Reading a nanobody's interface with a response regulator, mutation by mutation

The target is a response regulator from Verrucomicrobiota, or possibly one domain of it. The site is an exposed loop with nonpolar and acidic side chains, together with the neighboring helices. The binder is a 118-residue nanobody.

Target sequence: MNKRKILVIDDEEGFTRLVKLNLEKTGRFEVKAENDALRCLQTARDFQPDLILLDIVMPGKDGGEVLAELQQDLALKDVPVIFLTATVTLKGVEAQGGFIRDMPFLAKPVDPKTLVRRIEEELEHSGR

Starting nanobody: QVQLVESGGGLVQPGGSLRLSCVASGFLDSSYSINWFRQAPGKEREFVAGVDYLTDKLYYADSVKGRFTVSRDDAKNTVYLQMNSLKPEDTGVYYCKRSNFLTFEYLWGQGTQVTVSS

Co-folded model of the target and the binder:
Amino acid sequence: MNKRKILVIDDEEGFTRLVKLNLEKTGRFEVKAENDALRCLQTARDFQPDLILLDIVMPGKDGGEVLAELQQDLALKDVPVIFLTATVTLKGVEAQGGFIRDMPFLAKPVDPKTLVRRIEEELEHSGR
Amino acid sequence: QVQLVESGGGLVQPGGSLRLSCVASGFLDSSYSINWFRQAPGKEREFVAGVDYLTDKLYYADSVKGRFTVSRDDAKNTVYLQMNSLKPEDTGVYYCKRSNFLTFEYLWGQGTQVTVSS
Repeated sequence: MNKRKILVIDDEEGFTRLVKLNLEKTGRFEVKAENDALRCLQTARDFQPDLILLDIVMPGKDGGEVLAELQQDLALKDVPVIFLTATVTLKGVEAQGGFIRDMPFLAKPVDPKTLVRRIEEELEHSGR
Repeated sequence: QVQLVESGGGLVQPGGSLRLSCVASGFLDSSYSINWFRQAPGKEREFVAGVDYLTDKLYYADSVKGRFTVSRDDAKNTVYLQMNSLKPEDTGVYYCKRSNFLTFEYLWGQGTQVTVSS
């Protein structure tokens, strides 16, 4: 069975390095890190991920803007996305209908076992 | 009805300093960031510096790092951009932008002109 390809987009190099290490340790994932939101569309086209972990708050172009670009791309629009957020409060999420633009999310810091479980759930839901 | 108003632009000689202000009205929560962008004539608007109000993290473009400083005064709903060691390349209209990352709504100010020349 081929390893599943995960793209992590987050401006924090330490965080993306830790995510890559933890996911690749499982033997089930190939992970690419992208720390520059302005390059993320090209990186995603080149890497062809099965799932994208996308930070919301990034300098210059935020996760909402990156998501909009991904959704306009014919090859990438159906790739599942999980938002990563450091500090979205439960009350704020409930006020917006319990979702961030109808996308699943995880709060940072994220436990590696929880991250793996959520990635596998979203891959299964998308048929990947 | 959130509005953003920039001020503090002007004409300054190379090596000089300016302090820009971005005053925001109507803030009701902390699910946003305030970022400074600039636009030189004939160029696209580019990111300069900013602050994320949830994490208190500050961001700087490489071209301004060490010369510009972002700060904030929450009692006045104001974000400042302190610009030191100004260069002719810093000339442009400076805009502040509010991004709400729960709603993905974006708001731009009107801009303030900064001119660095002899």

Numbering is sequential along each chain, with no antibody scheme applied. Every structure and binding change here is computed, and none is measured. Each design adds mutations to the best nanobody so far, which I call the reference, and is compared with it.

1. With T55S+S99Q, predicted binding goes down. The binder's Thr55 (CDR2) only grazes target Ala86, and its Ser99 (CDR3) grazes target Asp62. The mutant cannot be placed reliably. Glutamine may be too long for the space beside Asp62, though losing the threonine methyl could also matter. The starting nanobody remains the reference.

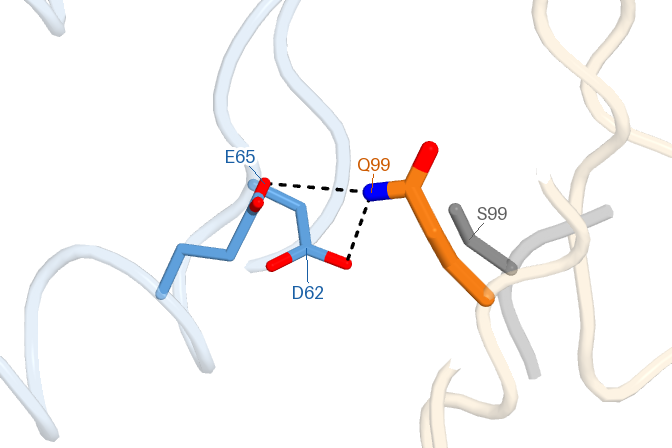
S99Q near target Asp62 and Glu65, with the old side chain gray, the new one orange and target residues blue. The close-ups each come from a single predicted structure, whose polar contacts are dashed; the text counts only contacts that most of the models share.

2. Applied to the reference, F101Y+Y106F is predicted to disfavor binding strongly. In CDR3, Phe101 rests on target Ile56 and Val57, while Tyr106 hydrogen-bonds to target Asp62 and lies against Glu65. No dependable pose emerges. The pair adds a hydroxyl at a greasy patch and removes one at an acidic patch, and either could hurt. Both are dropped.

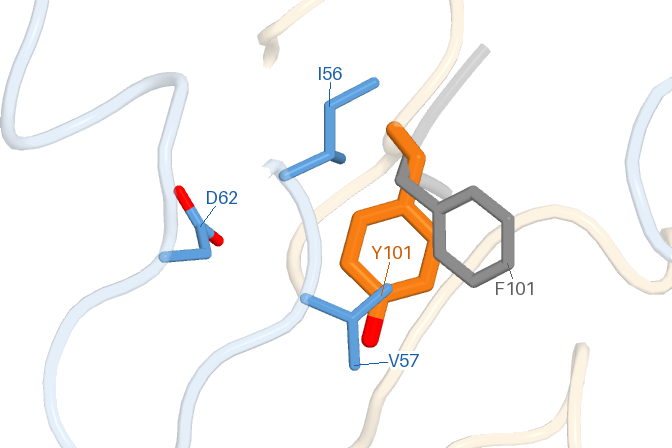
F101Y with target Ile56, Val57 and Asp62.

3. S30I likely binds on a par with the reference. Ser30 in CDR1 has no consistent contact, and isoleucine merely brushes target Gln96. A nonpolar group at this polar edge probably buries too little surface to matter, so serine stays.

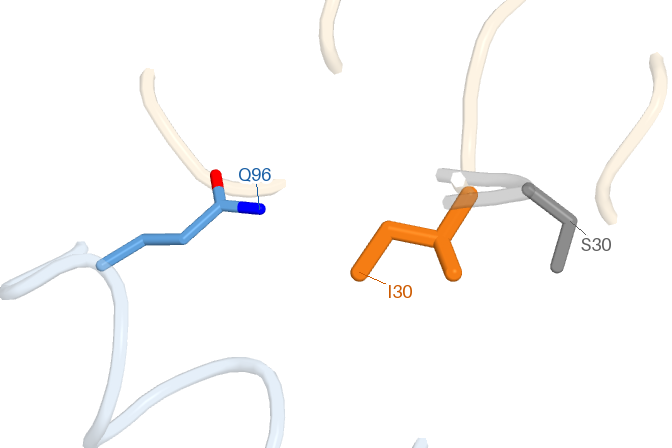
S30I beside target Gln96.

4. Should the binder carry F104L, its affinity is expected to fall. Phe104 in CDR3 sits in a largely nonpolar pocket formed by target Gly64, Phe83, Ile100 and Arg101. With leucine the pose becomes uncertain. Leucine is hydrophobic too, so I suspect its short, forked shape fits poorly. It is not kept.

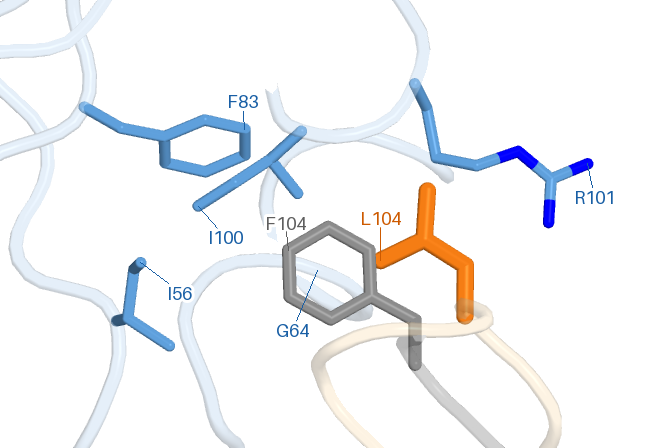
F104L among target Ile56, Gly64, Phe83, Ile100 and Arg101.

5. Benchmarked against the reference, F101G+L102N ranks far lower for predicted binding. These CDR3 neighbors cover target Ile56 and Val57 (Phe101) and target Gln96 (Leu102). The mutant has no trustworthy pose. Glycine removes the ring and asparagine makes the next position polar, plausibly stripping the loop of its hydrophobic grip. Their shares cannot be separated, and both are discarded.

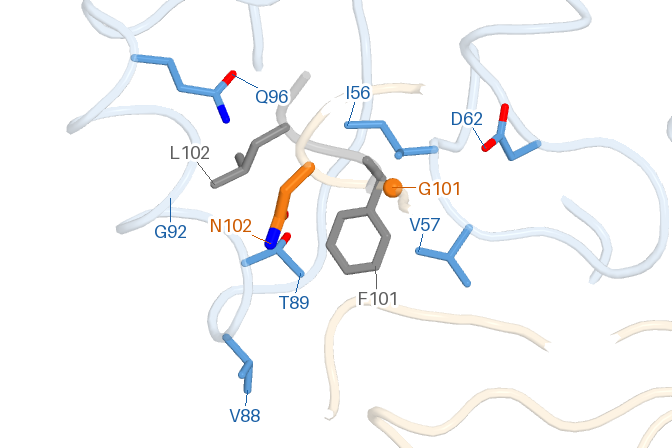
F101G+L102N with target Ile56, Val57, Val88, Thr89 and Gln96.

6. With L102R, modelled binding drops. Leucine at this CDR3 position leans on target Gln96, whereas the arginine variant cannot be positioned with confidence. This stretch of the target offers no obvious acidic partner, so a long, charged side chain probably pays for shedding water and gets little back. Leucine stays.

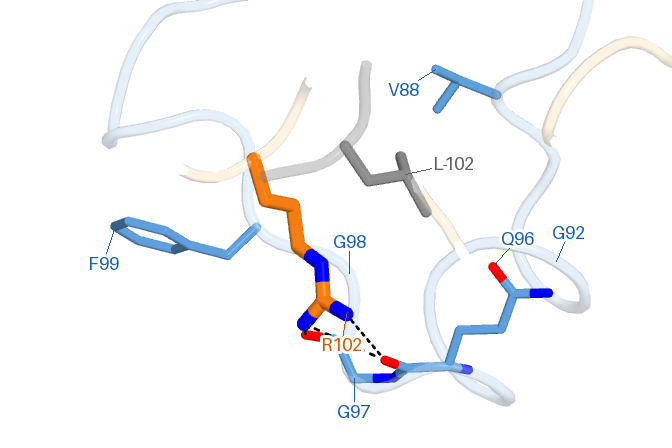
L102R near target Val88, Gly92, Gln96 and Phe99.

7. N35F+D52T favors binding in the prediction. Asn35 in CDR1 has no regular partner, while Phe35 just reaches target Met58 and Pro59. In CDR2, Thr52 lies on target Val57, as Asp52 does. Both mutations make the surface facing this nonpolar loop less polar, which may explain the gain, but neither can be credited alone. This becomes the reference.

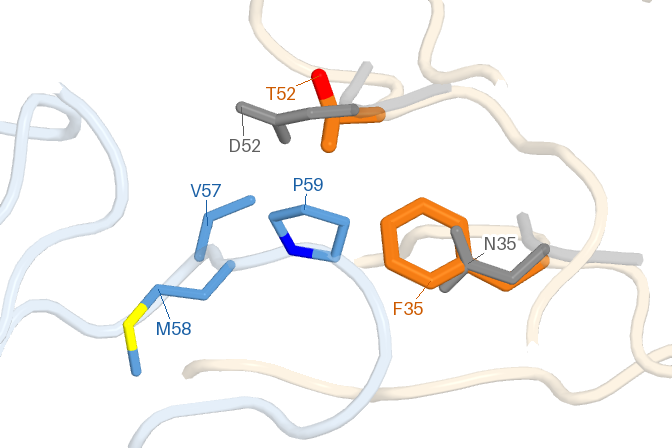
N35F+D52T against target Val57, Met58 and Pro59.

8. L58T likely binds about as tightly as the reference. Neither leucine nor threonine at this CDR2 position keeps contact with the target, so the added polarity presumably goes unnoticed. The mutation is not carried forward.

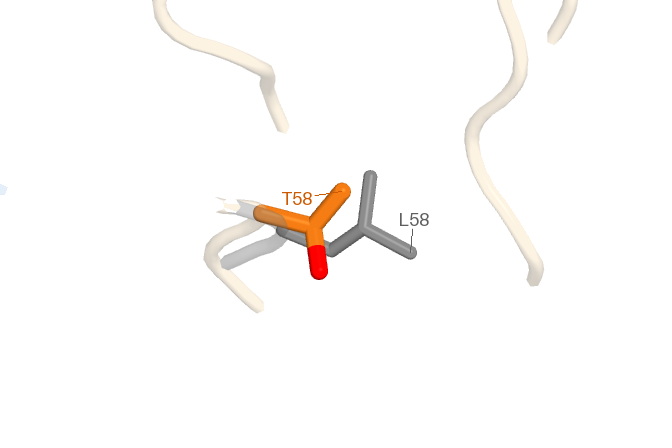
L58T, with no target residue close enough to draw.

9. If the binder carries Y53F, its predicted affinity holds roughly steady. This CDR2 ring has no lasting target contact with or without its hydroxyl, which suggests the hydroxyl does little for the interface. Tyrosine is retained.

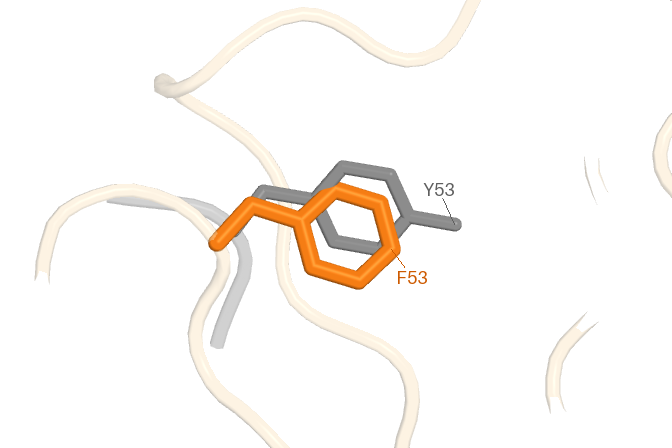
Y53F, with no target residue within drawing range.

10. Set against the reference, Y32S ranks higher for computed binding. Neither side chain at this CDR1 position engages the target, but contacts change elsewhere. The binder's framework Phe37 now meets target Leu38, its Lys97 hydrogen-bonds to the backbone of target Gly60, and its Ser99 bonds to target Asp62. Meanwhile, binder Tyr106 lets go of Asp62 and the Glu65 backbone. Removing a bulky ring may let the loops settle differently. Y32S joins the reference.

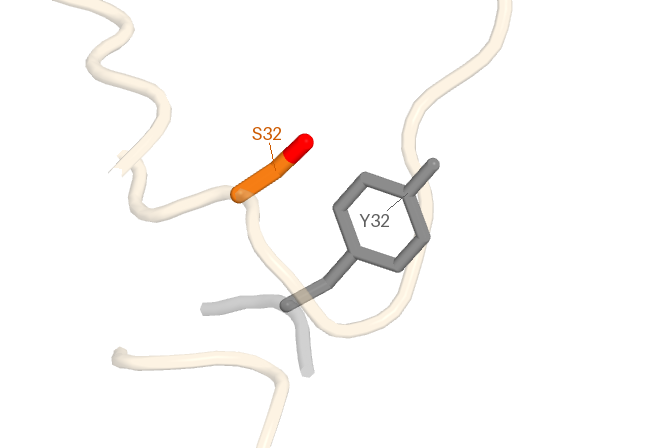
Y32S, with no target residue near enough to show.

11. With F35I+F104Y, predicted binding goes down sharply. In the reference, Phe35 (CDR1) covers target Pro59 and Gly60, and Phe104 (CDR3) nestles among target Gly64, Leu67, Phe83, Phe99 and Ile100. The mutant yields no reliable pose. Isoleucine gives up a flat face, and tyrosine brings a hydroxyl into an oily pocket. Either might be responsible, and neither is kept.

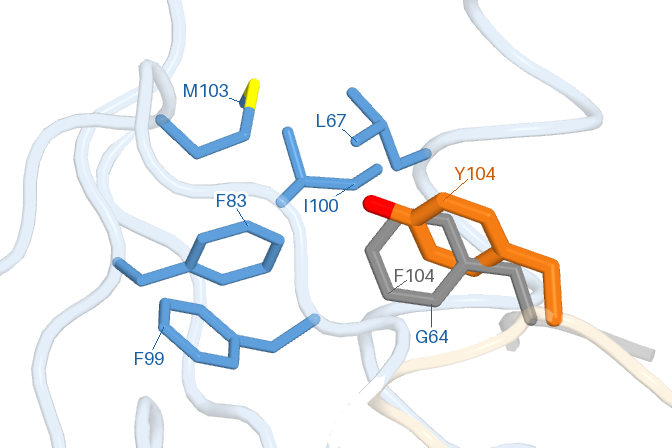
F104Y among target Gly64, Leu67, Phe83, Phe99 and Ile100.

12. Applied to the reference, F104M is predicted to favor binding. Methionine at this CDR3 position keeps target Gly64, Leu67 and Phe99, gives up Phe83 and Ile100, and picks up Ala68. Its flexible, unbranched chain may follow the pocket better than a rigid ring or the forked leucine, although leucine was tried on an earlier reference. Met104 is carried forward.

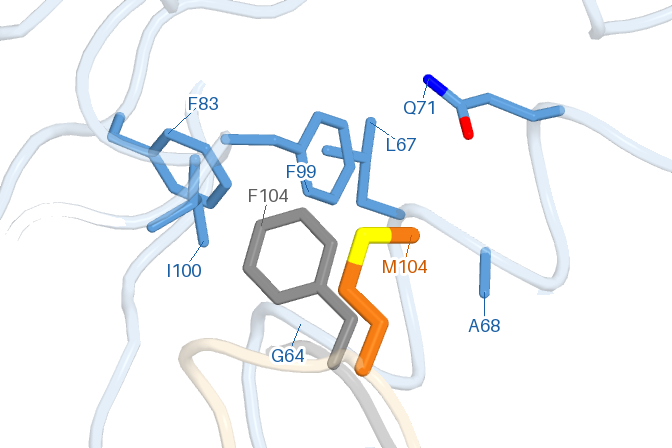
F104M with target Gly64, Leu67, Ala68, Phe83, Phe99 and Ile100.

13. L102I is likely level with the reference in binding. Both isomers rest on target Val93 and Gln96, so this CDR3 position seems indifferent to where the chain branches. The binder's Ser30 loses a hydrogen bond to Gln96 at no evident net cost. The reference is unchanged.

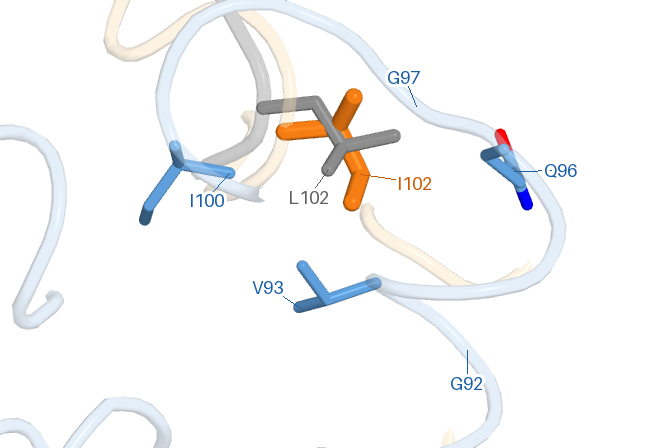
L102I beside target Gly92, Val93 and Gln96.

14. Should the binder carry S99G+L102I, its affinity is expected to rise. Within CDR3, Ile102 keeps leucine's contacts, while Gly99 gives up serine's hydrogen bond to target Asp62, and the Phe101 backbone also releases that residue. Binder Tyr106 takes over, bonding to Asp62 and lying against it and Gly64. Since L102I alone is neutral, the gain points to S99G, at least alongside isoleucine. Glycine may make room for the tyrosine. Both mutations enter the reference.

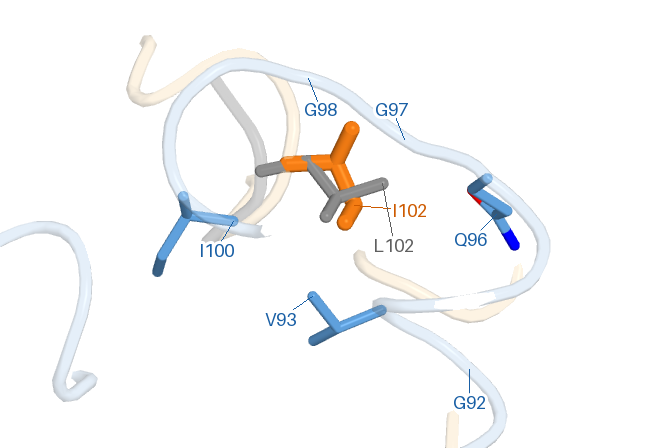
L102I, from the S99G+L102I design, near target Val93, Gln96 and Ile100.

15. Compared with the reference, K97R ranks far lower for predicted binding. Lys97, at the base of CDR3, forms a salt bridge with target Glu65 and a hydrogen bond to the Gly60 backbone. Arginine preserves the charge, yet no dependable pose results. Its broad, flat tip probably cannot fit where lysine's compact amine serves both partners. Lysine stays.

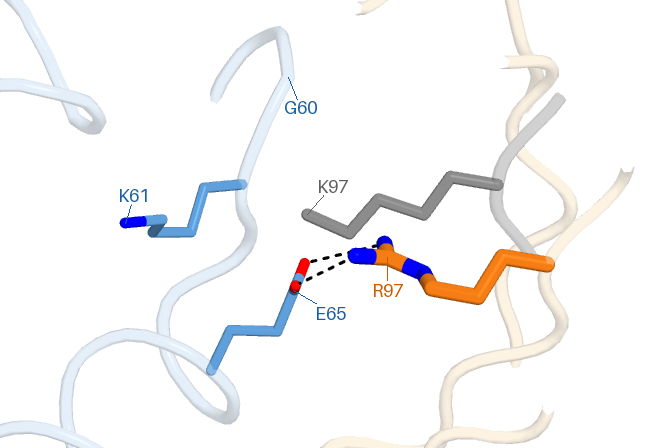
K97R with target Gly60, Lys61 and Glu65.

16. With S33V+N100Y, modelled binding falls steeply. The binder's Ser33 (CDR1) and Asn100 (CDR3) both skim target Asp62. In the mutant the nanobody shifts, leaving Val33 on target Val57 and Tyr100 without a steady partner. Binder Phe35 slides from Pro59 and Gly60 to Val57, and Phe37 leaves Leu38. New contacts, including a salt bridge from binder Lys57 to target Glu12, apparently fail to compensate. Extra bulk at either position may force the shift. Both are dropped.

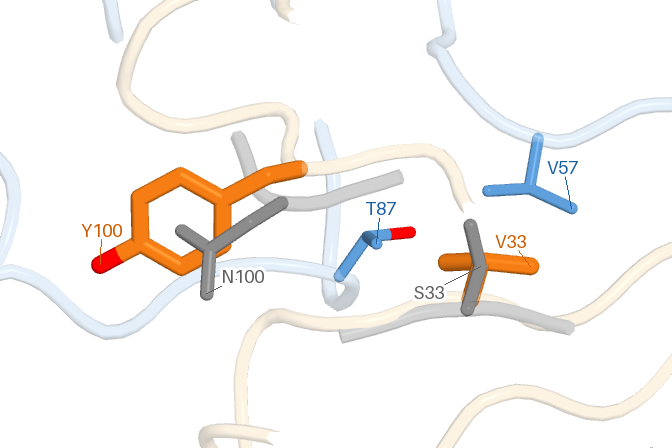
S33V+N100Y near target Val57 and Thr87, with the old binder laid onto the new pose.

17. On the reference, F35Y+Y106R is computed to disfavor binding. Tyr35 (CDR1) keeps target Pro59 and Gly60, reaches Lys61 and hydrogen-bonds to the Met58 backbone. Arg106 (CDR3) forms salt bridges with target Glu65 and Glu69 but abandons tyrosine's hold on Asp62 and Gly64. Binder Ile102 also loses Val93 and Gln96, and Met104 trades target Phe99 for Arg101. Exposed polar contacts may be worth less than the packing they displace. Neither mutation is kept.

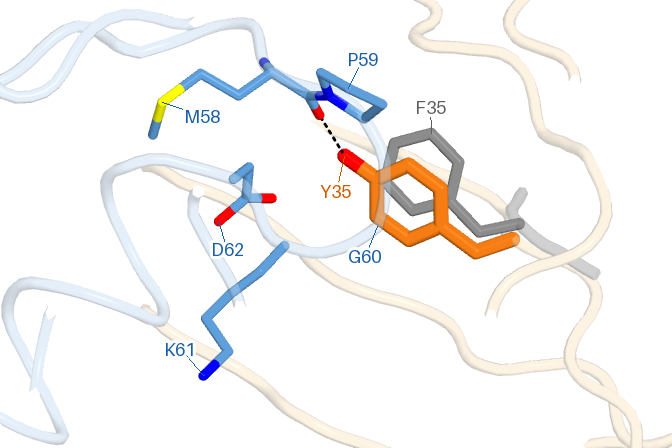
F35Y along target Met58, Pro59, Gly60, Lys61 and Asp62.

18. D29Y+T52D is likely much looser than the reference. Asp29 in CDR1 hardly reaches target Gln96, whereas Tyr29 lies against it. Position 52 in CDR2 touches target Val57 either way, and binder Lys57 gains a salt bridge with target Asp11. These contacts do not explain the loss. Returning a charge to the side of Val57 would fit with design 7, but the tyrosine could equally be at fault. Both are discarded.

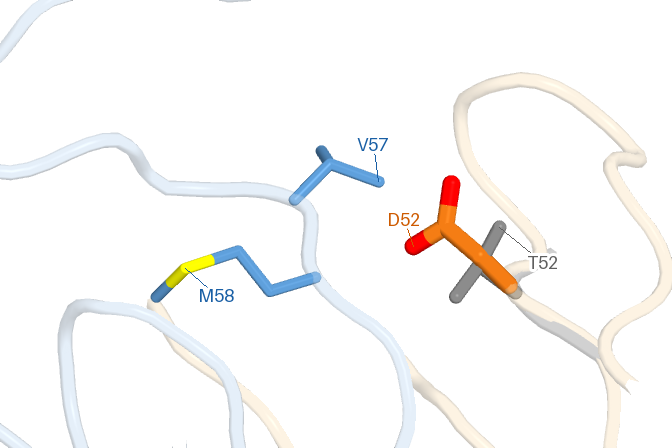
T52D beside target Val57 and Met58.

The best nanobody overall is design 14, carrying Y32S+N35F+D52T+S99G+F104M+L102I. It is predicted to bind far better than the starting one, with a confidently modelled interface.

Final nanobody: QVQLVESGGGLVQPGGSLRLSCVASGFLDSSSSIFWFRQAPGKEREFVAGVTYLTDKLYYADSVKGRFTVSRDDAKNTVYLQMNSLKPEDTGVYYCKRGNFITMEYLWGQGTQVTVSS

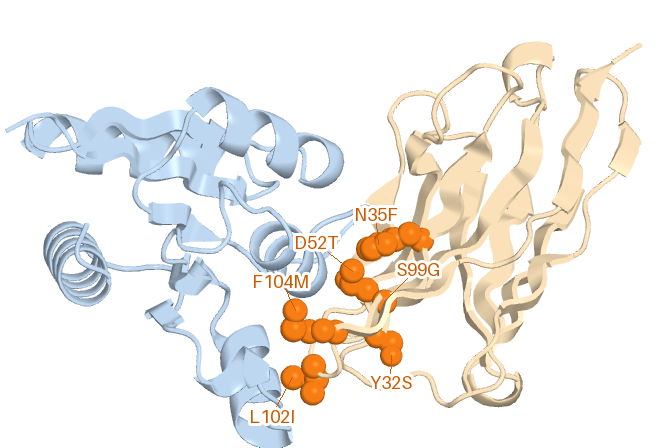
The whole final complex, with the target pale blue, the binder pale orange and side chains that differ from the start as orange spheres.

The predictions favor nonpolar cover over the target's Ile56 to Gly60 stretch, supplied by binder Phe35, Phe37, Phe47, Thr52, Tyr59 and Phe101. On the helices, they favor flexible methionine at binder position 104, against target Gly64, Ala68 and Phe99, and leucine or isoleucine at 102, against Val93 and Gln96. The acidic patch appears to want binder Lys97 for Glu65 and the Gly60 backbone, and Tyr106 for Asp62. Small residues at binder positions 32 and 99 seem to help indirectly.

The predictions argue against arginine at binder positions 97 or 102 and leucine at 104. With less certainty, because these come only in pairs, avoid bulk at 33, 99 and 100, hydroxyl-bearing rings at 101 and 104, and aspartate at 52. An extra salt bridge looks like a poor trade whenever it costs the packing around it.